The target is the flagellar assembly factor FliW from a Deltaproteobacteria bacterium.

Target sequence: MGEAARQAVAETVAVRSQRFGDYEVPAERILRFPEGLVGFPEARHFVLLDSSHPGSPFRYLLCLDLPELGFVVCDAAHVCPGYVADVPRPAEVPAEDLAVLALVTVPADPRQMTANLMAPLLVDCRSGRGRQVVLDTGRHPIRYPLLAPPATPA

Starting minibinder sequence: SEFEEIVKNLKELKKFVKEIVEEIKIDPNSPRVKELRKELGLPLEDFKLMIEIFNELFDAMPDELTKEQAEFFSSKAIIILNFFLDKYGKPN

Co-folded model of the target and the binder:
Amino acid sequence: MGEAARQAVAETVAVRSQRFGDYEVPAERILRFPEGLVGFPEARHFVLLDSSHPGSPFRYLLCLDLPELGFVVCDAAHVCPGYVADVPRPAEVPAEDLAVLALVTVPADPRQMTANLMAPLLVDCRSGRGRQVVLDTGRHPIRYPLLAPPATPA
Amino acid sequence: SEFEEIVKNLKELKKFVKEIVEEIKIDPNSPRVKELRKELGLPLEDFKLMIEIFNELFDAMPDELTKEQAEFFSSKAIIILNFFLDKYGKPN
């Protein structure tokens, strides 16, 4: 029992990102998106890096297949309370194991920073399997403002 | 309560941001601004922009907050702060 655990050697993978720098990560941290992302069907293996600042909603998704490809993402539950309840959860993934991420667009003026709530990334944290889902309800904006103040009073 | 604490922190941050807005207009290199920038690790232009964005948020914030509004404005304040901090941090 203890021998098998001691003999298991965690493999690491080198990740080279033009945008975010170089990392060595355990192979268990590699996320698999078998269908890729919208517009990037060949981008199928990623590492999800956390912010160095506790409580930050931002994370960083680095592609292993295309080193020039990297995304800023955000925890959708953090930036839009109540959003996750509208996201169809895969039946086989318990809610506590599902991460719901949104791709962030960062333009030159950060007031214009948005999250794509129409096409979230769903990650099963136990298996490391992810997919991008397009929500076609018409109620979830492609360009949800992250920094701009609300236009509508409560 | 958690709600009362959030409201208190938002009002304190609003007051602080309003003071810093006025201080920058007079002297963007004041001792307090320099110390804050050093503590946050932000260049002057990013610090000024962060303060402007906070000021815009708090201009939109009502004087009396519901629980839902307090959570909304607290979430936005966290987003603003971490956007600027993360530019100069290394993710892992």

All structures and binding effects described here are computed, and none has been measured.

## Isoleucine 79 to valine

The binder bearing isoleucine 79 to valine is predicted to stick less well than the starting sequence, which remains the working design. Ile79, on the binder's fourth helix, sits among the target's Phe58, Val79, Leu146 and Leu147. The mutant has no reliable pose, but valine is a carbon shorter and probably underfills this hydrophobic patch.

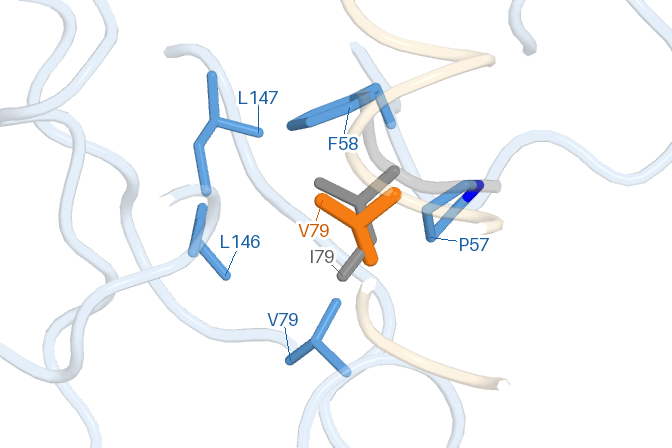
Isoleucine 79 to valine, with the old side chain gray, the new one orange, and target residues including Phe58, Val79, Leu146 and Leu147 blue. Each close-up shows one of several predicted models, with close polar atoms joined by dashes; the text follows the consensus of the predictions, so the two can differ.

## Leucine 85 to histidine

The leucine 85 to histidine mutant behaves in the model as a badly compromised binder. Leu85, also on helix 4, rests against the target's His53. Histidine offers a more polar, differently shaped surface that may fit there poorly, although the mutant cannot be placed well enough to tell.

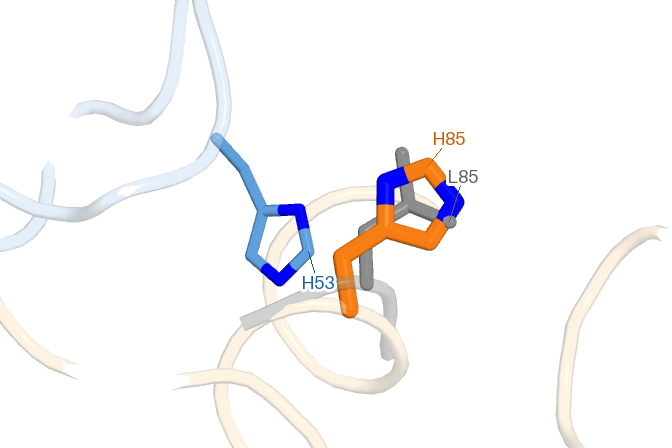
Leucine 85 to histidine, beside the target's His53.

## Proline 91 to lysine

With proline 91 changed to lysine, the binder is expected to associate far less readily. Pro91, in the binder's tail, lies against the target's Leu49 and Tyr60, and its backbone hydrogen-bonds to the target's Tyr23. No convincing complex emerges with lysine, perhaps because proline's ring both stiffens the tail and supplies a compact nonpolar surface.

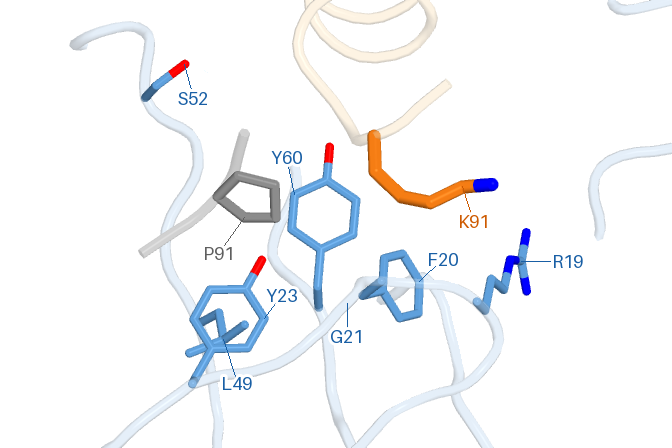
Proline 91 to lysine, laid onto the earlier design's pose, near target residues including Tyr23, Leu49 and Tyr60.

## Lysine 76 to phenylalanine

Changing lysine 76 to phenylalanine greatly weakens predicted binding. From helix 4, Lys76 hydrogen-bonds to the target backbone at Pro145 and Leu146 while leaning on Leu146. A phenyl ring cannot donate such bonds, a plausible explanation even though the mutant's pose is uncertain.

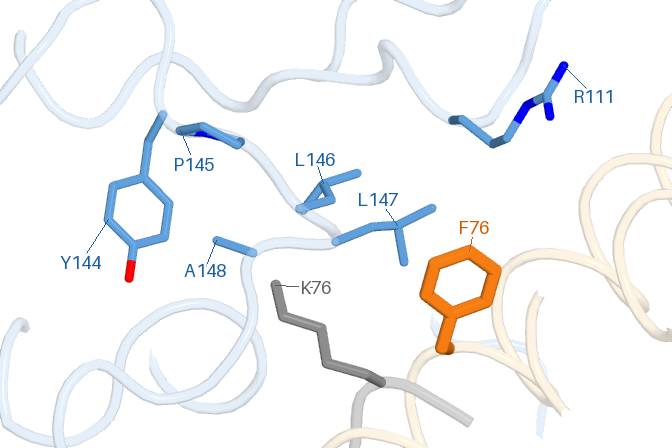
Lysine 76 to phenylalanine, with the target's Arg111 and Tyr144 through Ala148.

## Lysine 76 to isoleucine

The computed outcome for lysine 76 to isoleucine, against the working design, is a large loss. Again there is no trustworthy pose. With aromatic and aliphatic replacements both faring badly, I infer that nonpolar contact cannot substitute for lysine's bonds to the target backbone.

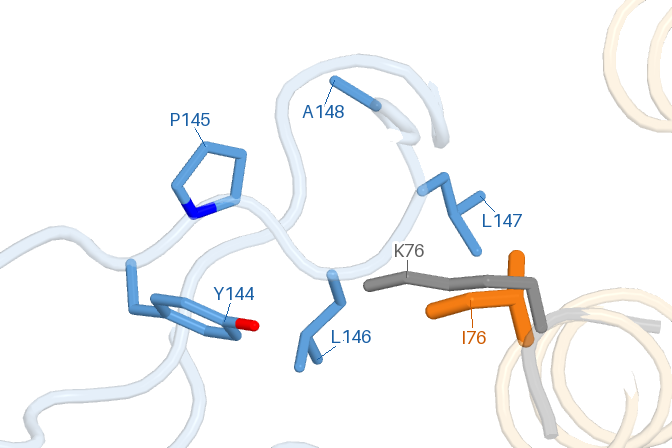
Lysine 76 to isoleucine, alongside the target's Tyr144 through Ala148.

## Isoleucine 53 to arginine

The binder carrying isoleucine 53 to arginine is predicted to hold the target much less well. Ile53, on helix 3, nestles against the target's Arg111. The new arrangement is unresolved, but trading a nonpolar contact for a positive charge beside that arginine is likely to bring repulsion.

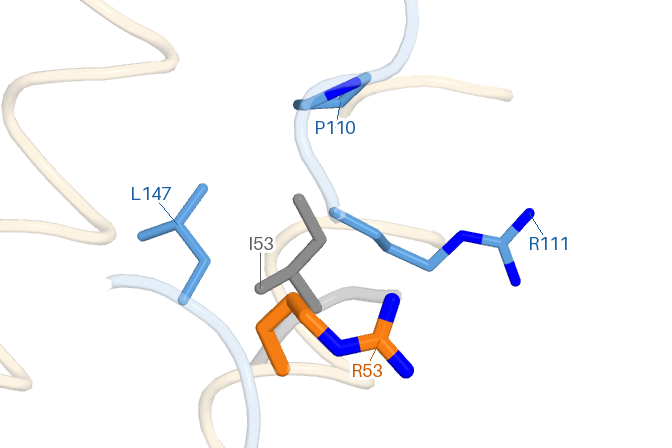
Isoleucine 53 to arginine, with the target's Pro110, Arg111 and Leu147.

## Leucine 85 to valine

The leucine 85 to valine mutant is modelled as a poorer binder, so the working design is still the starting sequence. Valine stays nonpolar but may be too short to reach the target's His53, and its beta branch suits a helix less well. Without a dependable pose, both ideas remain conjecture.

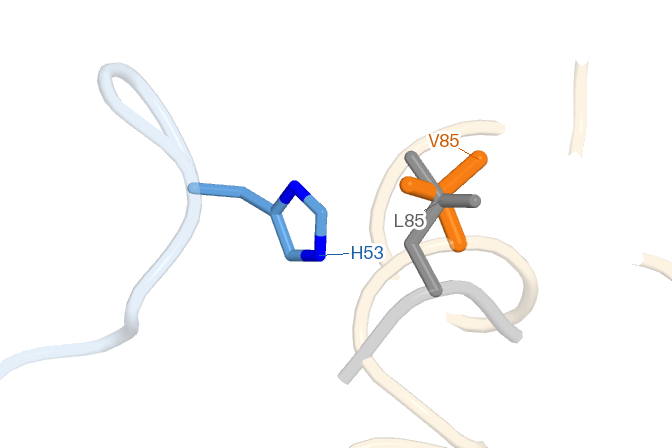
Leucine 85 to valine, next to the target's His53.

## Lysine 87 to glutamine

With lysine 87 changed to glutamine, the binder is expected to associate more readily, and this mutant becomes the working design. Neither side chain at this helix 4 position makes a lasting contact with the target, so the contacts do not explain the gain. Removing a positive charge might act indirectly.

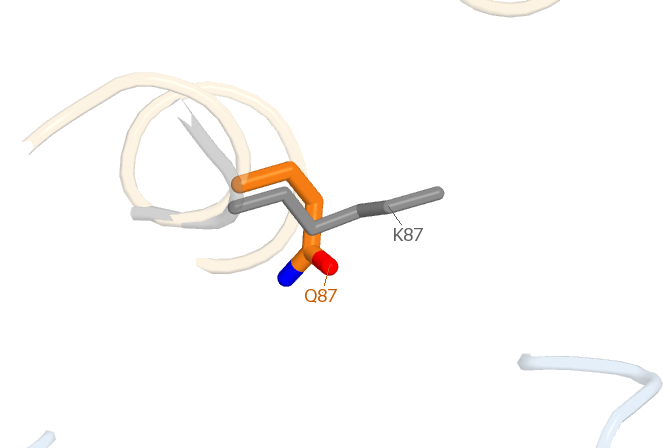
Lysine 87 to glutamine, with no target residue near enough to draw.

## Asparagine 82 to tyrosine

Changing asparagine 82 to tyrosine improves predicted binding and is carried forward with Gln87. Asn82, on helix 4, touches only the target's Ser56 and Pro57. Tyrosine keeps those contacts, extends to the target's His53, Gly55 and Phe58, and hydrogen-bonds to the backbone of Pro54. A broad ring with a polar tip seems well matched to this loop, which offers both packing surface and accessible backbone.

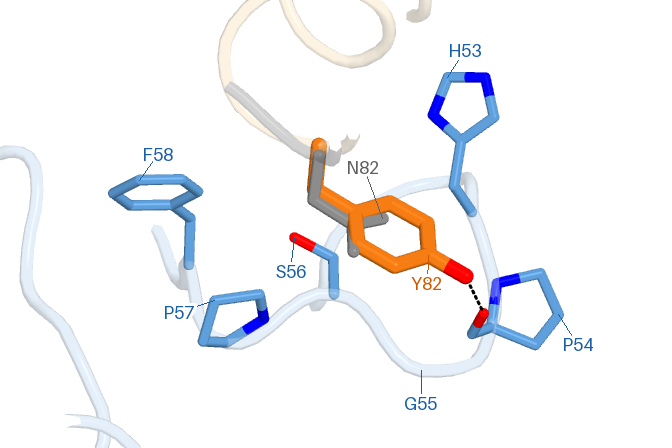
Asparagine 82 to tyrosine, against the target's His53 through Phe58.

## Leucine 49 to tryptophan

For leucine 49 to tryptophan, the computed result against the updated working design is a heavy loss. Leu49, on helix 3, meets the target's Pro110, and tryptophan reaches its Asp109 as well. Some contacts appear elsewhere, including in the tail, but the binder's Ala60 leaves target Pro149, its Lys76 loses the bond to target Pro145, and its Ile79 leaves target Phe58. The bulky indole may be nudging the binder out of its seat.

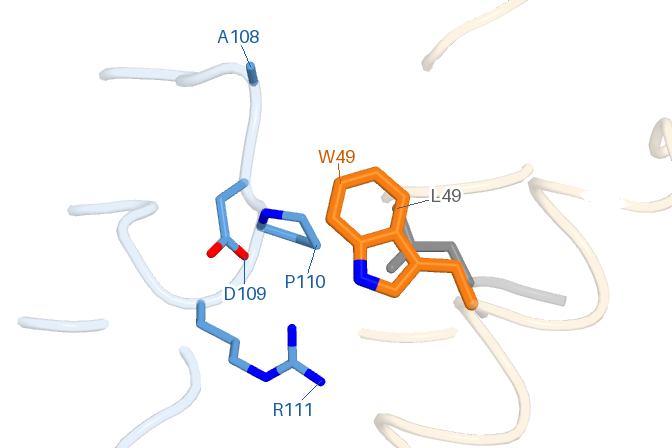
Leucine 49 to tryptophan, with the target's Ala108 through Arg111.

## Tyrosine 82 to leucine

The binder bearing tyrosine 82 to leucine is predicted to stick far less well, so tyrosine stays. The mutant finds no well-defined position on the target. Leucine has neither the flat ring nor the hydroxyl, suggesting that the target's His53 to Phe58 stretch needs more than hydrophobicity alone.

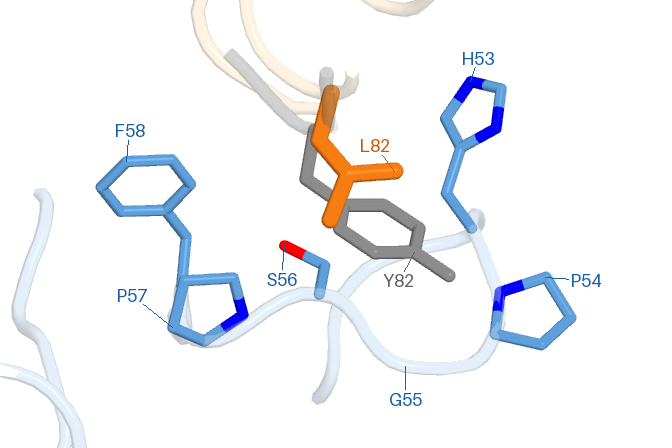
Tyrosine 82 to leucine, beside the target's His53 through Phe58.

## Glutamate 56 to aspartate

The glutamate 56 to aspartate mutant behaves in the model as an improved binder and becomes the working design. Glu56, on helix 3, lies along the target's Arg111 and forms a salt bridge with it, whereas the shorter aspartate only grazes the target's Arg111 and Pro149. Meanwhile, the binder's Ala60 shifts from target Pro149 to Pro150, its Phe83 picks up target Leu147, and its Ile79 gives up target Val79 and Leu147. The binder may settle more comfortably, but these contacts do not clearly account for the gain.

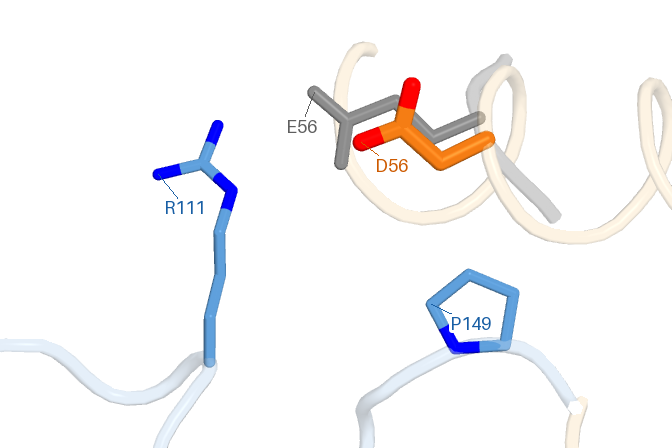
Glutamate 56 to aspartate, with the target's Arg111 and Pro149.

## Glutamate 52 to arginine

With glutamate 52 changed to arginine, the binder is expected to associate much less readily. Glu52, on helix 3, supplies the remaining salt bridge to the target's Arg111, and the change puts a positive charge there instead. Repulsion is the likely cause. Farther away, the binder's Ile79 trades target Phe58 for Leu147, its Lys90 leaves target Tyr23, and its Asn92 loses a backbone hydrogen bond to target Arg29.

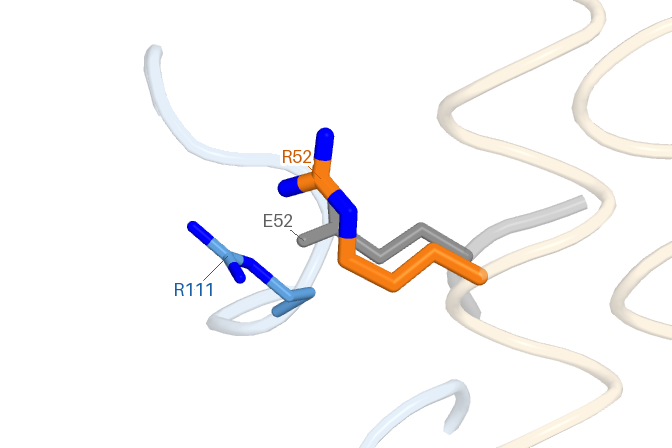
Glutamate 52 to arginine, near the target's Arg111.

## Leucine 85 to arginine

Changing leucine 85 to arginine sharply weakens modelled binding. Arginine still contacts the target's His53 and even adds a hydrogen bond to it through its own backbone, but the binder's tail again loses its contacts from Lys90 to target Tyr23 and from Asn92 to target Arg29. The local contacts do not explain the loss. Taken with histidine and valine, the result suggests that leucine's shape and nonpolar character both matter.

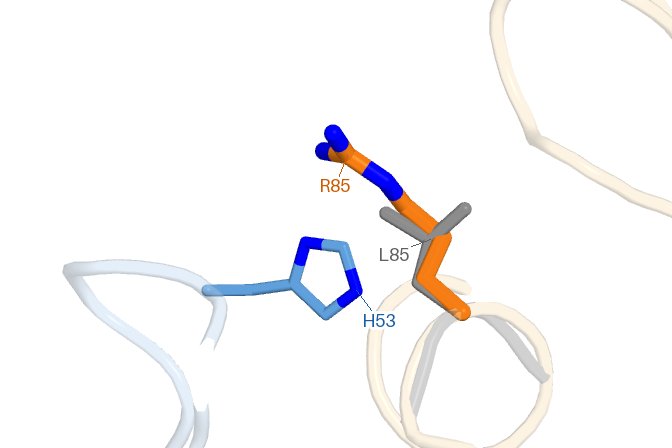
Leucine 85 to arginine, with the target's His53.

## Serine 75 to glycine

The predicted outcome for serine 75 to glycine is a large loss relative to the working design. Ser75 hydrogen-bonds to the backbone of the target's His78, which glycine hardly brushes. The binder gains contacts elsewhere with the target's His78, Pro81 and Ala148, while its Lys90 leaves target Tyr23. Losing the hydroxyl probably matters, and glycine may also loosen helix 4.

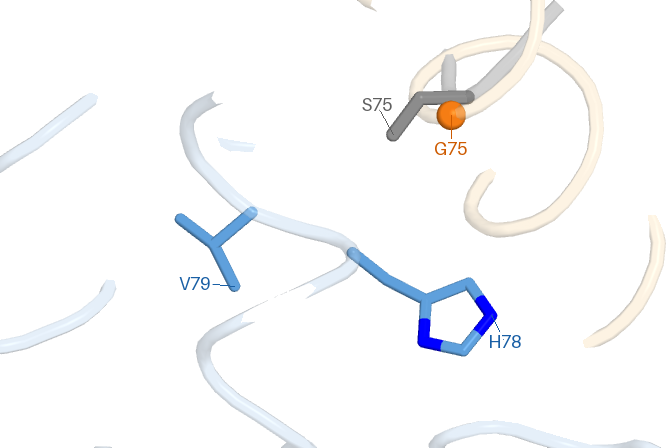
Serine 75 to glycine, beside the target's His78 and Val79.

## Alanine 60 to isoleucine

The binder bearing alanine 60 to isoleucine is predicted to stick about as well as the working design, and the change is not kept. Ala60, on helix 3, touches the target's Pro150, while isoleucine spans Pro149 too. The binder's Asp56 also settles against target Pro149, but its Phe73 loses target Pro150, so the gains and losses may simply cancel.

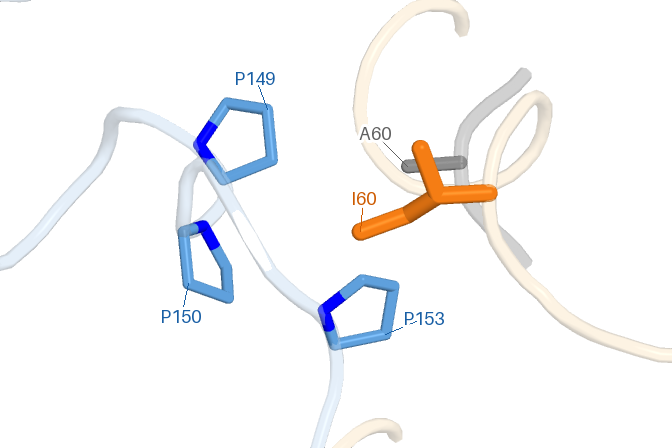
Alanine 60 to isoleucine, with the target's Pro149, Pro150 and Pro153.

## The final design

The best design combines lysine 87 to glutamine, asparagine 82 to tyrosine and glutamate 56 to aspartate. It is predicted to bind far better than the start, with a confidently modelled interface.

Final sequence: SEFEEIVKNLKELKKFVKEIVEEIKIDPNSPRVKELRKELGLPLEDFKLMIEIFNDLFDAMPDELTKEQAEFFSSKAIIILYFFLDQYGKPN

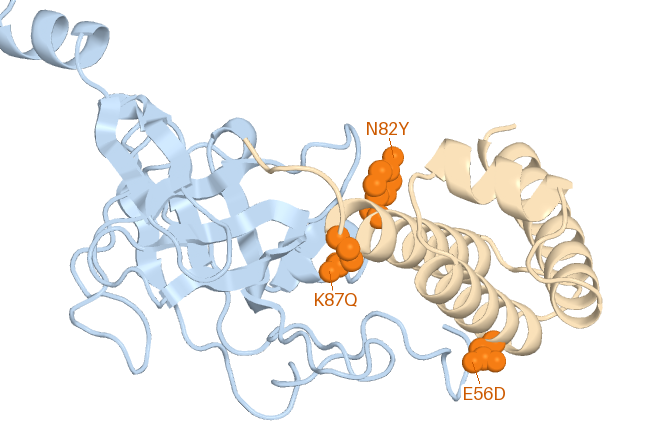
The whole final complex, with the target pale blue, the binder pale orange, and the binder's changed side chains, Asp56, Tyr82 and Gln87, as orange spheres.

## What FliW wants from a binder

The predictions favor an interface carried mainly by helix 4. The binder's hydrophobic Ile79, Ile80 and Phe83 cover the target surface around Phe58, Leu146 and Leu147, while its Ser75 and Lys76 donate hydrogen bonds to the target backbone. The target's His53 loop is best served by tyrosine at binder position 82 and leucine at 85. Nearby, the binder's Asp86 hydrogen-bonds to the target's Ser51, His53, Ser56 and Tyr60. Positions 80, 83 and 86 are never varied, so their importance rests on modelled contacts alone.

On helix 3, the predictions favor moderately sized nonpolar residues at 49 and 53 and an acid at 52, facing the target's Pro110 and Arg111. They also prefer proline at 91 in the tail and, for less evident reasons, aspartate at 56 and glutamine at 87, while position 60 accepts alanine or isoleucine. They argue against positive charge near the target's Arg111, tryptophan's bulk at binder position 49, shorter side chains at 79 or 85, and removing the hydrogen-bond donors at 75 and 76.